A helical minibinder against IgLON family member 5

The starting design is a 92-residue minibinder that lays two helices against an Ig-like C2-type domain of human IgLON family member 5, mostly along its strands.

Target sequence: PARIVNISSPVTVNEGGNVNLLCLAVGRPEPTVTWRQLRDGFTSEGEILEISDIQRGQAGEYECVTHNGVNSAPDSRRVLVTVNYP

Starting design: SMAAILQEEVDAIRTAIRKLKRLMRRTRMRIAFHRAYGSRSARGEQKQRQNIQLLQLLEQVLRQNRRLLRRLKRLLRRAERREGVAPSHDDD

In silico complex, binder last:
């Protein structure tokens, strides 16, 4: 079954900055990782979520979801991204 | 059992280290690519700025991943001690 063994800490960034979040998962079969924003339909495939030139509207909780194709419930964790602006 | 739980933790940390090393290799290749493909002058000023920002992000990612790798190696050593694995010698 898939499980998350490391995930980035919550991040605070100035508007216009860059964000890089990492989610490492292990299991057999090797899991795939999807990042999603809880508010929107945003998704991104892979262990790394990159956001360039982040805008204030992109702040919020992002969720790392793992799947390895078995019937077990996927493991997931959330990361808060805070965007500072004047 | 406790022994099985500790072994699973060791195996998971080892796997995480292997995955992180793979991601770091990919990031180094991306840095090399974007340095070689670097933007040119004047009309491409915004594109040049975007390329510089991407390179800065990738370098930051690599630094963060190096720190994480050190942390995972420390966690691995601690987990191996809890399982009772004897220290190995790297004399070979």
């Amino acid at each position: 079954p898939a499980r998350i063994v490391n995930i980035s800490s919550p991040v605070t960034v100035n508007e216009g900055g860059n964000v890089n979040l990492l989610c490492l998962a292990v299991g057999r079969p090797e899991p795939t990782v999807t990042w999603r924003q809880l508010r929107d339909g945003f998704t991104s495939e892979g262990e790394i979520l990159e956001i360039s030139d982040i805008q204030r509207g992109q702040a919020g909780e992002y969720e790392c979801v793992t799947h390895n194709g078995v019937n077990s419930a996927p493991d997931s964790r959330r990361v808060l991204v805070t965007v500072n602006y004047p | 059992s406790m022994a099985a739980i500790l072994q699973e933790e060791v195996d998971a940390i080892r796997t995480a280290i292997r995955k992180l090393k793979r991601l770091m290799r990919r990031t180094r290749m991306r840095i090399a690519f974007h340095r070689a493909y670097g933007s040119r002058s004047a009309r491409g000023e915004q594109k040049q700025r975007q390329n510089i920002q991407l390179l800065q992000l990738l370098e930051q990612v690599l630094r963060q991943n190096r720190r994480l790798l050190r942390r995972l190696k420390r966690l691995l050593r601690r987990a191996e001690r809890r399982e009772g694995v004897a220290p190995s010698h790297d004399d070979d």

Residues belong to the binder unless marked as the target's. On helix 1, Thr15 rests on target Val26, and Leu23 on target Glu47 and Ile48. Lys19 hydrogen-bonds to the backbone of target Ala25 and forms salt bridges with target Glu30 and Glu47, while Arg30 pairs with target Glu50. On helix 2, Leu57 lies against target Asn18 and Glu50, Val61 against target Asn20, and Leu68 against target Asn6. All structures and binding outcomes here are computed, and none has been measured.

Ala16, on helix 1, grazes target Val5, Leu24 and Val26. What is the expected affinity change for the A16L candidate?

Prediction: A decrease. The candidate cannot be placed reliably on the target, so its contacts are unknown. Leucine may be too large for this hydrophobic spot.

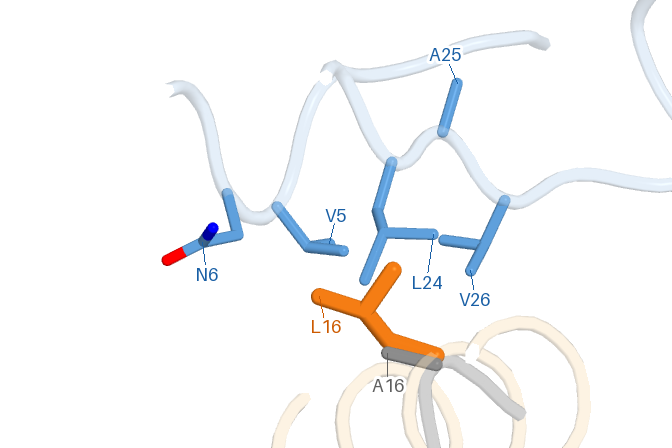
A16L laid onto the earlier design's pose near target Val5, Leu24 and Val26, with the old side chain gray, the new one orange and target residues blue. Dashes in these pictures mark polar contacts in a single prediction; the text counts only contacts that most of the models share.

Glu8, on helix 1, makes no lasting contact with the target. Does E8W cost us anything in binding?

Prediction: Yes, a great deal of binding is lost. No dependable pose emerges, so the cause is uncertain, though the bulky ring may interfere with docking.

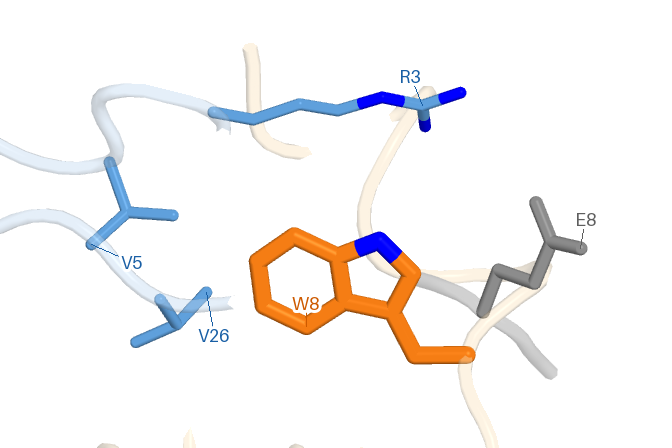
E8W with target Arg3, Val5 and Val26.

Leu75, late in helix 2, has no consistent partner on the target. Would L75E likely compromise the binder's hold?

Prediction: Unlikely; the hold would probably tighten greatly, and L75E is carried forward. Glu75 has no consistent partner either, so contacts do not explain the gain. A negative charge might stabilize this arginine-rich stretch of helix.

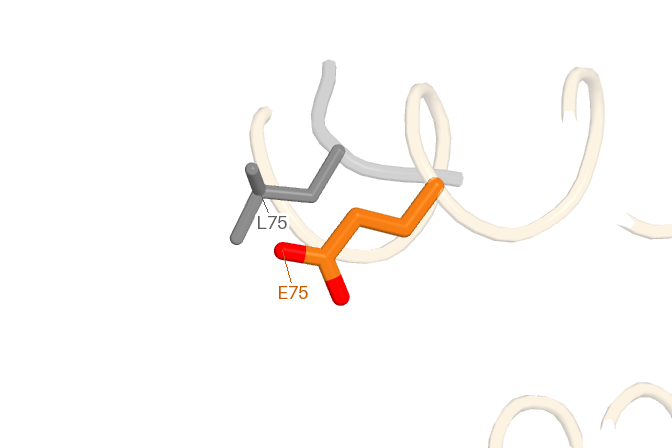
L75E, with no target residue close enough to draw.

Gln60, on helix 2, does not regularly meet the target. Does Q60R give better affinity than the best design so far has?

Prediction: No, about equal affinity, and Gln60 stays. Arginine also finds no regular partner, which probably makes its charge unimportant here.

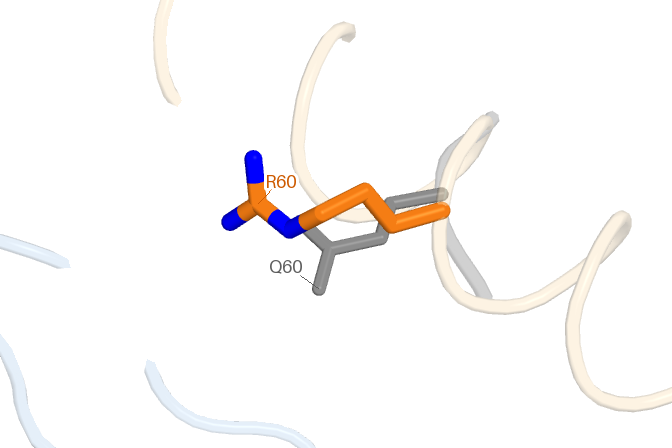
Q60R, with no target residue within drawing range.

In the best design so far, Leu57 on helix 2 lies against target Asn18 and Asn20. If L57R went into the binder, would the complex be more or less stable?

Prediction: Much less stable. Arg57 keeps the contact with target Asn18 but not Asn20. A long, charged side chain probably fits this strand surface less snugly than leucine.

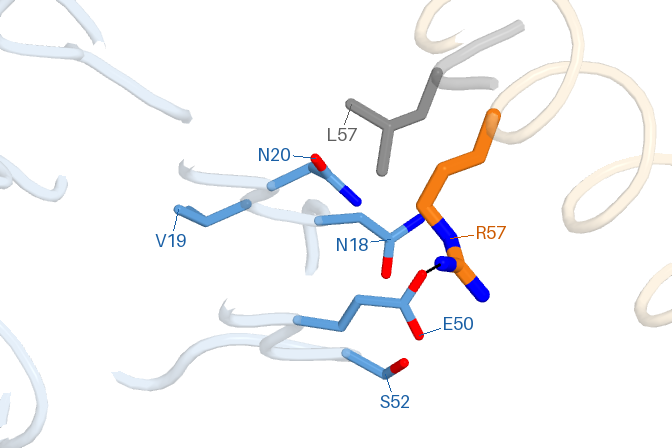
L57R with target Asn18, Asn20 and Glu50.

Leu68, on helix 2, rests on target Asn6. What affinity change is expected for L68N?

Prediction: A decrease. Asn68 still meets target Asn6, and Leu20 gains contact with target Leu24, so the contacts leave the loss unexplained. Asparagine's weaker tendency to form helices may contribute.

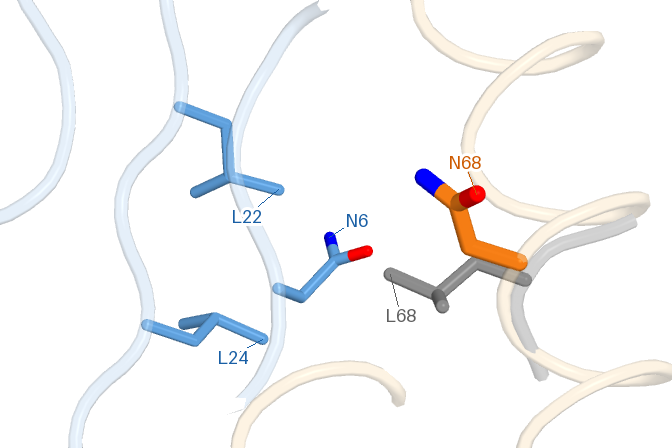
L68N with target Asn6, Leu22 and Leu24.

Leu54, on helix 2, brushes target Asn18 and Glu50. Does L54G cost any binding?

Prediction: Yes, the loss is large. Gly54 makes no lasting contact, and the binder shifts. Lys19 leaves target Leu24, Leu57 leaves target Asn20, and Arg71 loses a hydrogen bond to target Asn6. Flexible glycine may loosen the helix and disturb how the binder sits.

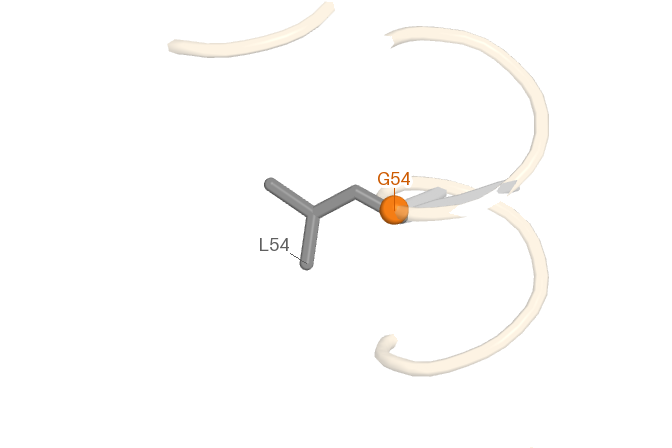
L54G, with the old binder laid onto the new pose and no target residue near enough to draw.

Leu72, on helix 2, just reaches target Leu24. Would L72V likely compromise the hold on the target?

Prediction: Unlikely; the hold would probably tighten, and L72V joins L75E in the best design so far. Val72 has no consistent contact, but the binder settles differently. Leu20 meets target Leu24, and Gln46 gains hydrogen bonds to target Gly16 and Asn18. Meanwhile Leu57, Val61 and Leu68 lose contact with target Asn18, Asn20 and Asn6, respectively. The benefit plausibly comes from this repositioning.

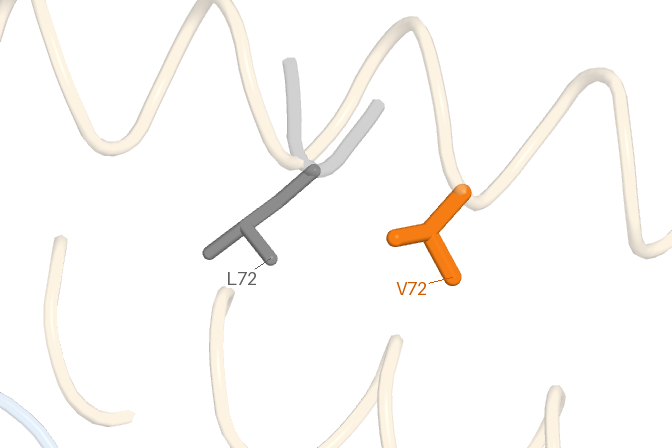
L72V, with the old binder laid onto the new pose and no target residue near enough to draw.

Gln46, on helix 2, now hydrogen-bonds to target Asn18 and the backbone of target Gly16, and lies against target Asn18 and Asp53. With Q46S, would the complex be more or less stable?

Prediction: About equally stable, so Gln46 stays. Ser46 keeps only the hydrogen bonds to target Asn18, suggesting that glutamine's longer reach adds little.

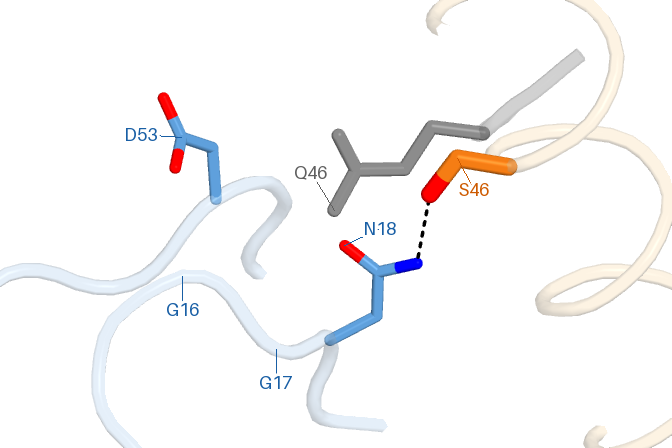
Q46S with target Gly16, Asn18 and Asp53.

Q46R replaces the same glutamine beside target Gly16, Asn18 and Asp53. What is the expected affinity change?

Prediction: None to speak of, and the substitution is not kept. Arg46 lies against target Asn18 and Asp53 without the hydrogen bonds, so those bonds appear dispensable or readily offset.

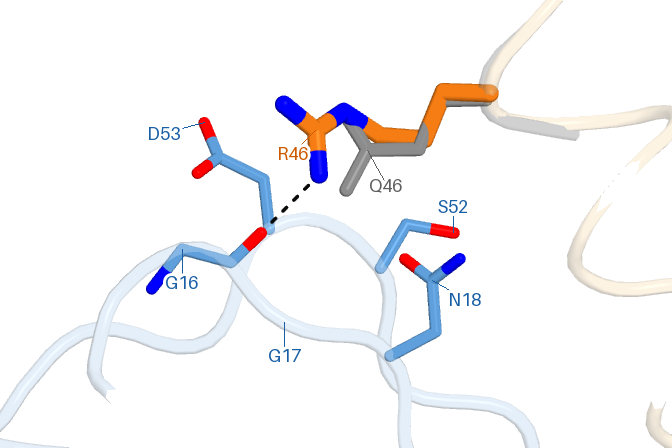
Q46R with target Gly16, Asn18, Ser52 and Asp53.

Glu8, on helix 1, now grazes target Arg3. Does E8D cost us anything in binding?

Prediction: No cost; binding holds, though Glu8 stays. Asp8 grazes the same arginine, and keeping the negative charge without adding bulk probably disturbs little.

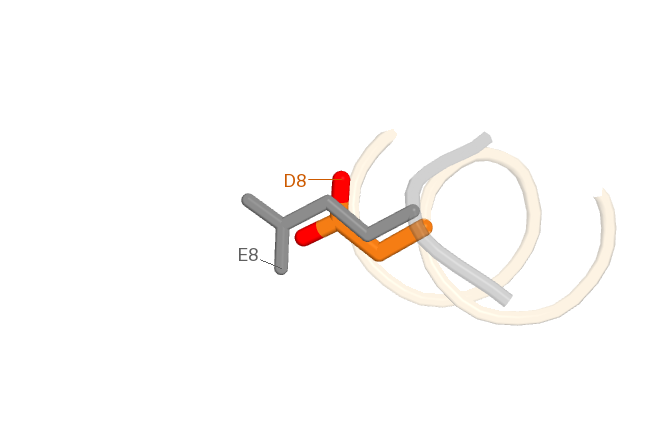
E8D, with no target residue close enough to draw.

Ala12, on helix 1, brushes target Arg3 and Val26. Would A12I likely compromise the binder's hold?

Prediction: Unlikely; the hold probably stays the same, and Ala12 remains. Ile12 settles against target Val26, a reasonable hydrophobic match that apparently brings no net benefit.

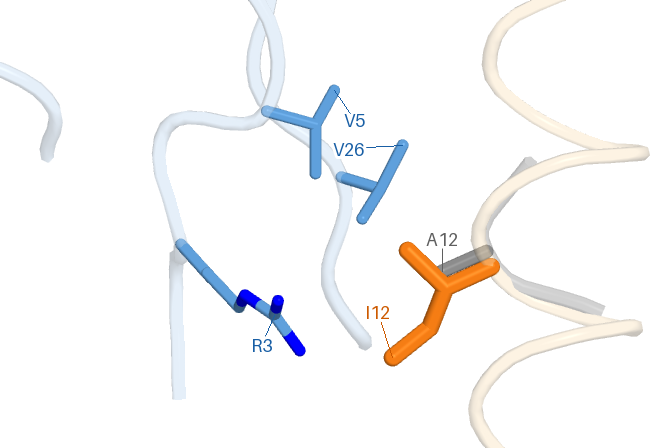
A12I with target Arg3, Val5 and Val26.

Arg49, on helix 2, lightly contacts target Asn18. Does R49H give better affinity than the best design so far has?

Prediction: No, about equal affinity, so Arg49 stays. His49 keeps the light contact, while the backbone of Gln46 loses its hydrogen bond to target Asn18, again suggesting that this bond matters little.

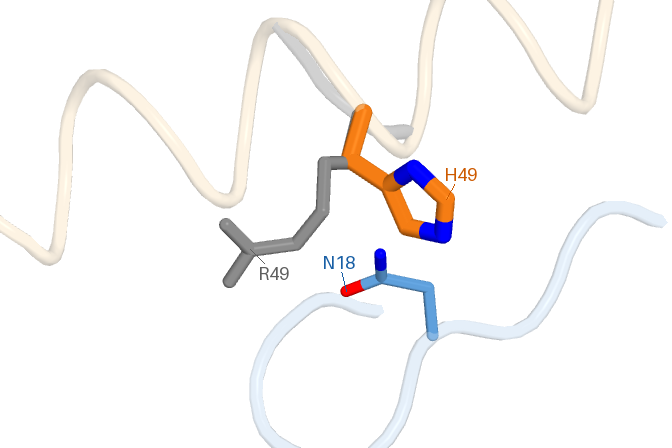
R49H with target Asn18.

Lys47, on helix 2, just reaches target Ser52. If K47H went in, would the complex be more or less stable?

Prediction: About equally stable, and Lys47 is retained. His47 gives up the glancing contact, which was probably worth little.

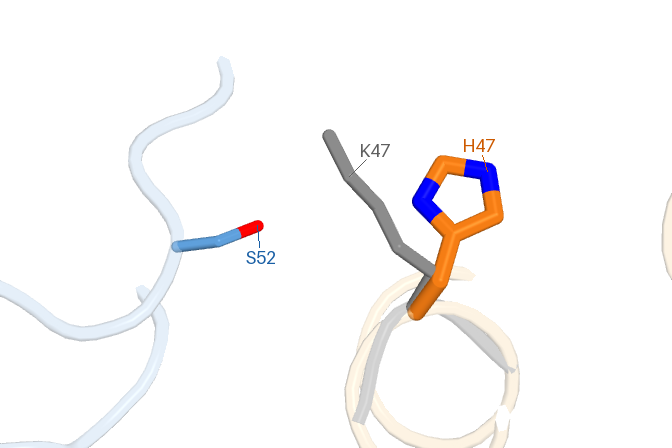
K47H with target Ser52.

Asp11, on helix 1, has no regular partner on the target. What affinity change is expected for D11E?

Prediction: None to speak of, so Asp11 stays. Glu11 also lacks a partner and carries the same charge, presumably leaving the interface as it was.

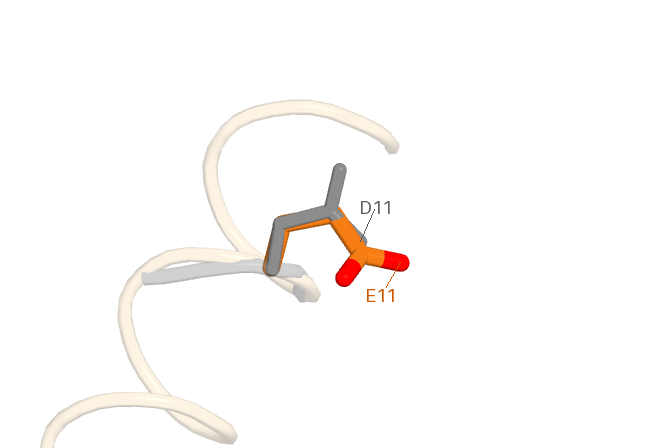
D11E, with no target residue within drawing range.

Asn65, on helix 2, hydrogen-bonds to target Asn6. Does N65E cost any binding?

Prediction: No cost; binding holds, but the substitution is not kept. Glu65 preserves the bond, probably as an acceptor, while Val61 loses contact with target Asn6 without evident penalty.

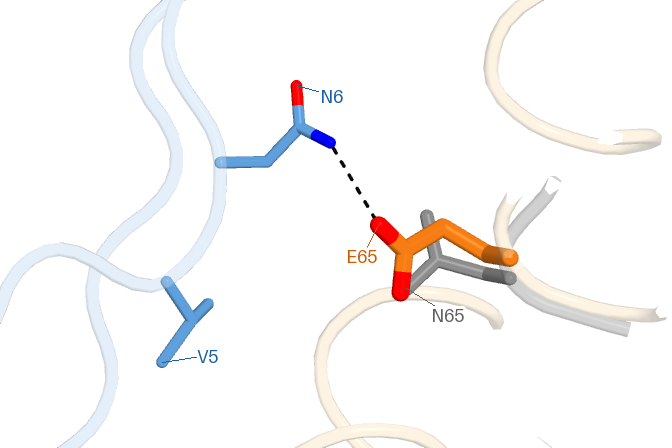
N65E with target Val5 and Asn6.

The best design overall carries L72V and L75E. It is predicted to bind far better than the starting design, and its interface is modelled with confidence.

Final design: SMAAILQEEVDAIRTAIRKLKRLMRRTRMRIAFHRAYGSRSARGEQKQRQNIQLLQLLEQVLRQNRRLLRRVKRELRRAERREGVAPSHDDD

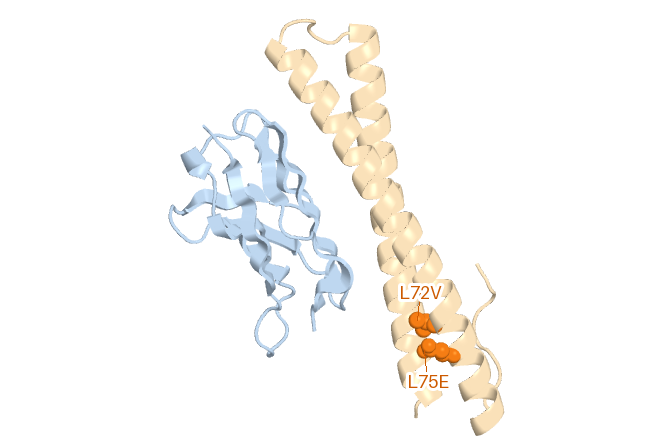
The whole final complex, with the target pale blue, the binder pale orange and the side chains changed by L72V and L75E as orange spheres.

For this target, the predictions favor a binder that covers the hydrophobic strand residues and complements the charges around them. On helix 1, Thr15, Leu20 and Leu23 cover target Val26, Leu24 and Ile48, respectively. Positive Lys19, Arg22 and Arg30 pair with target Glu30, Glu47 and Glu50, and negative Glu9 pairs with target Arg3. None of these positions was substituted, so their roles rest on the modelled structure alone.

On helix 2, the favored arrangement is an aliphatic strip of Leu54, Leu57, Leu58 and Val61 across target Asn20, Ile48, Leu22 and Asn6, with polar side chains at its ends. Gln50, also never varied, hydrogen-bonds to target Asn20 and Ser52 and the backbone of target Val19 and Ile51. Position 46 accepts glutamine, serine or arginine, and position 65 accepts asparagine or glutamate.

The predictions favor valine at 72 and glutamate at 75 even though neither makes lasting contact, so positions outside the interface deserve attention. They argue against leucine at 16 and tryptophan at 8, and against glycine at 54, arginine at 57 and asparagine at 68, although all were tested before L72V repositioned the binder.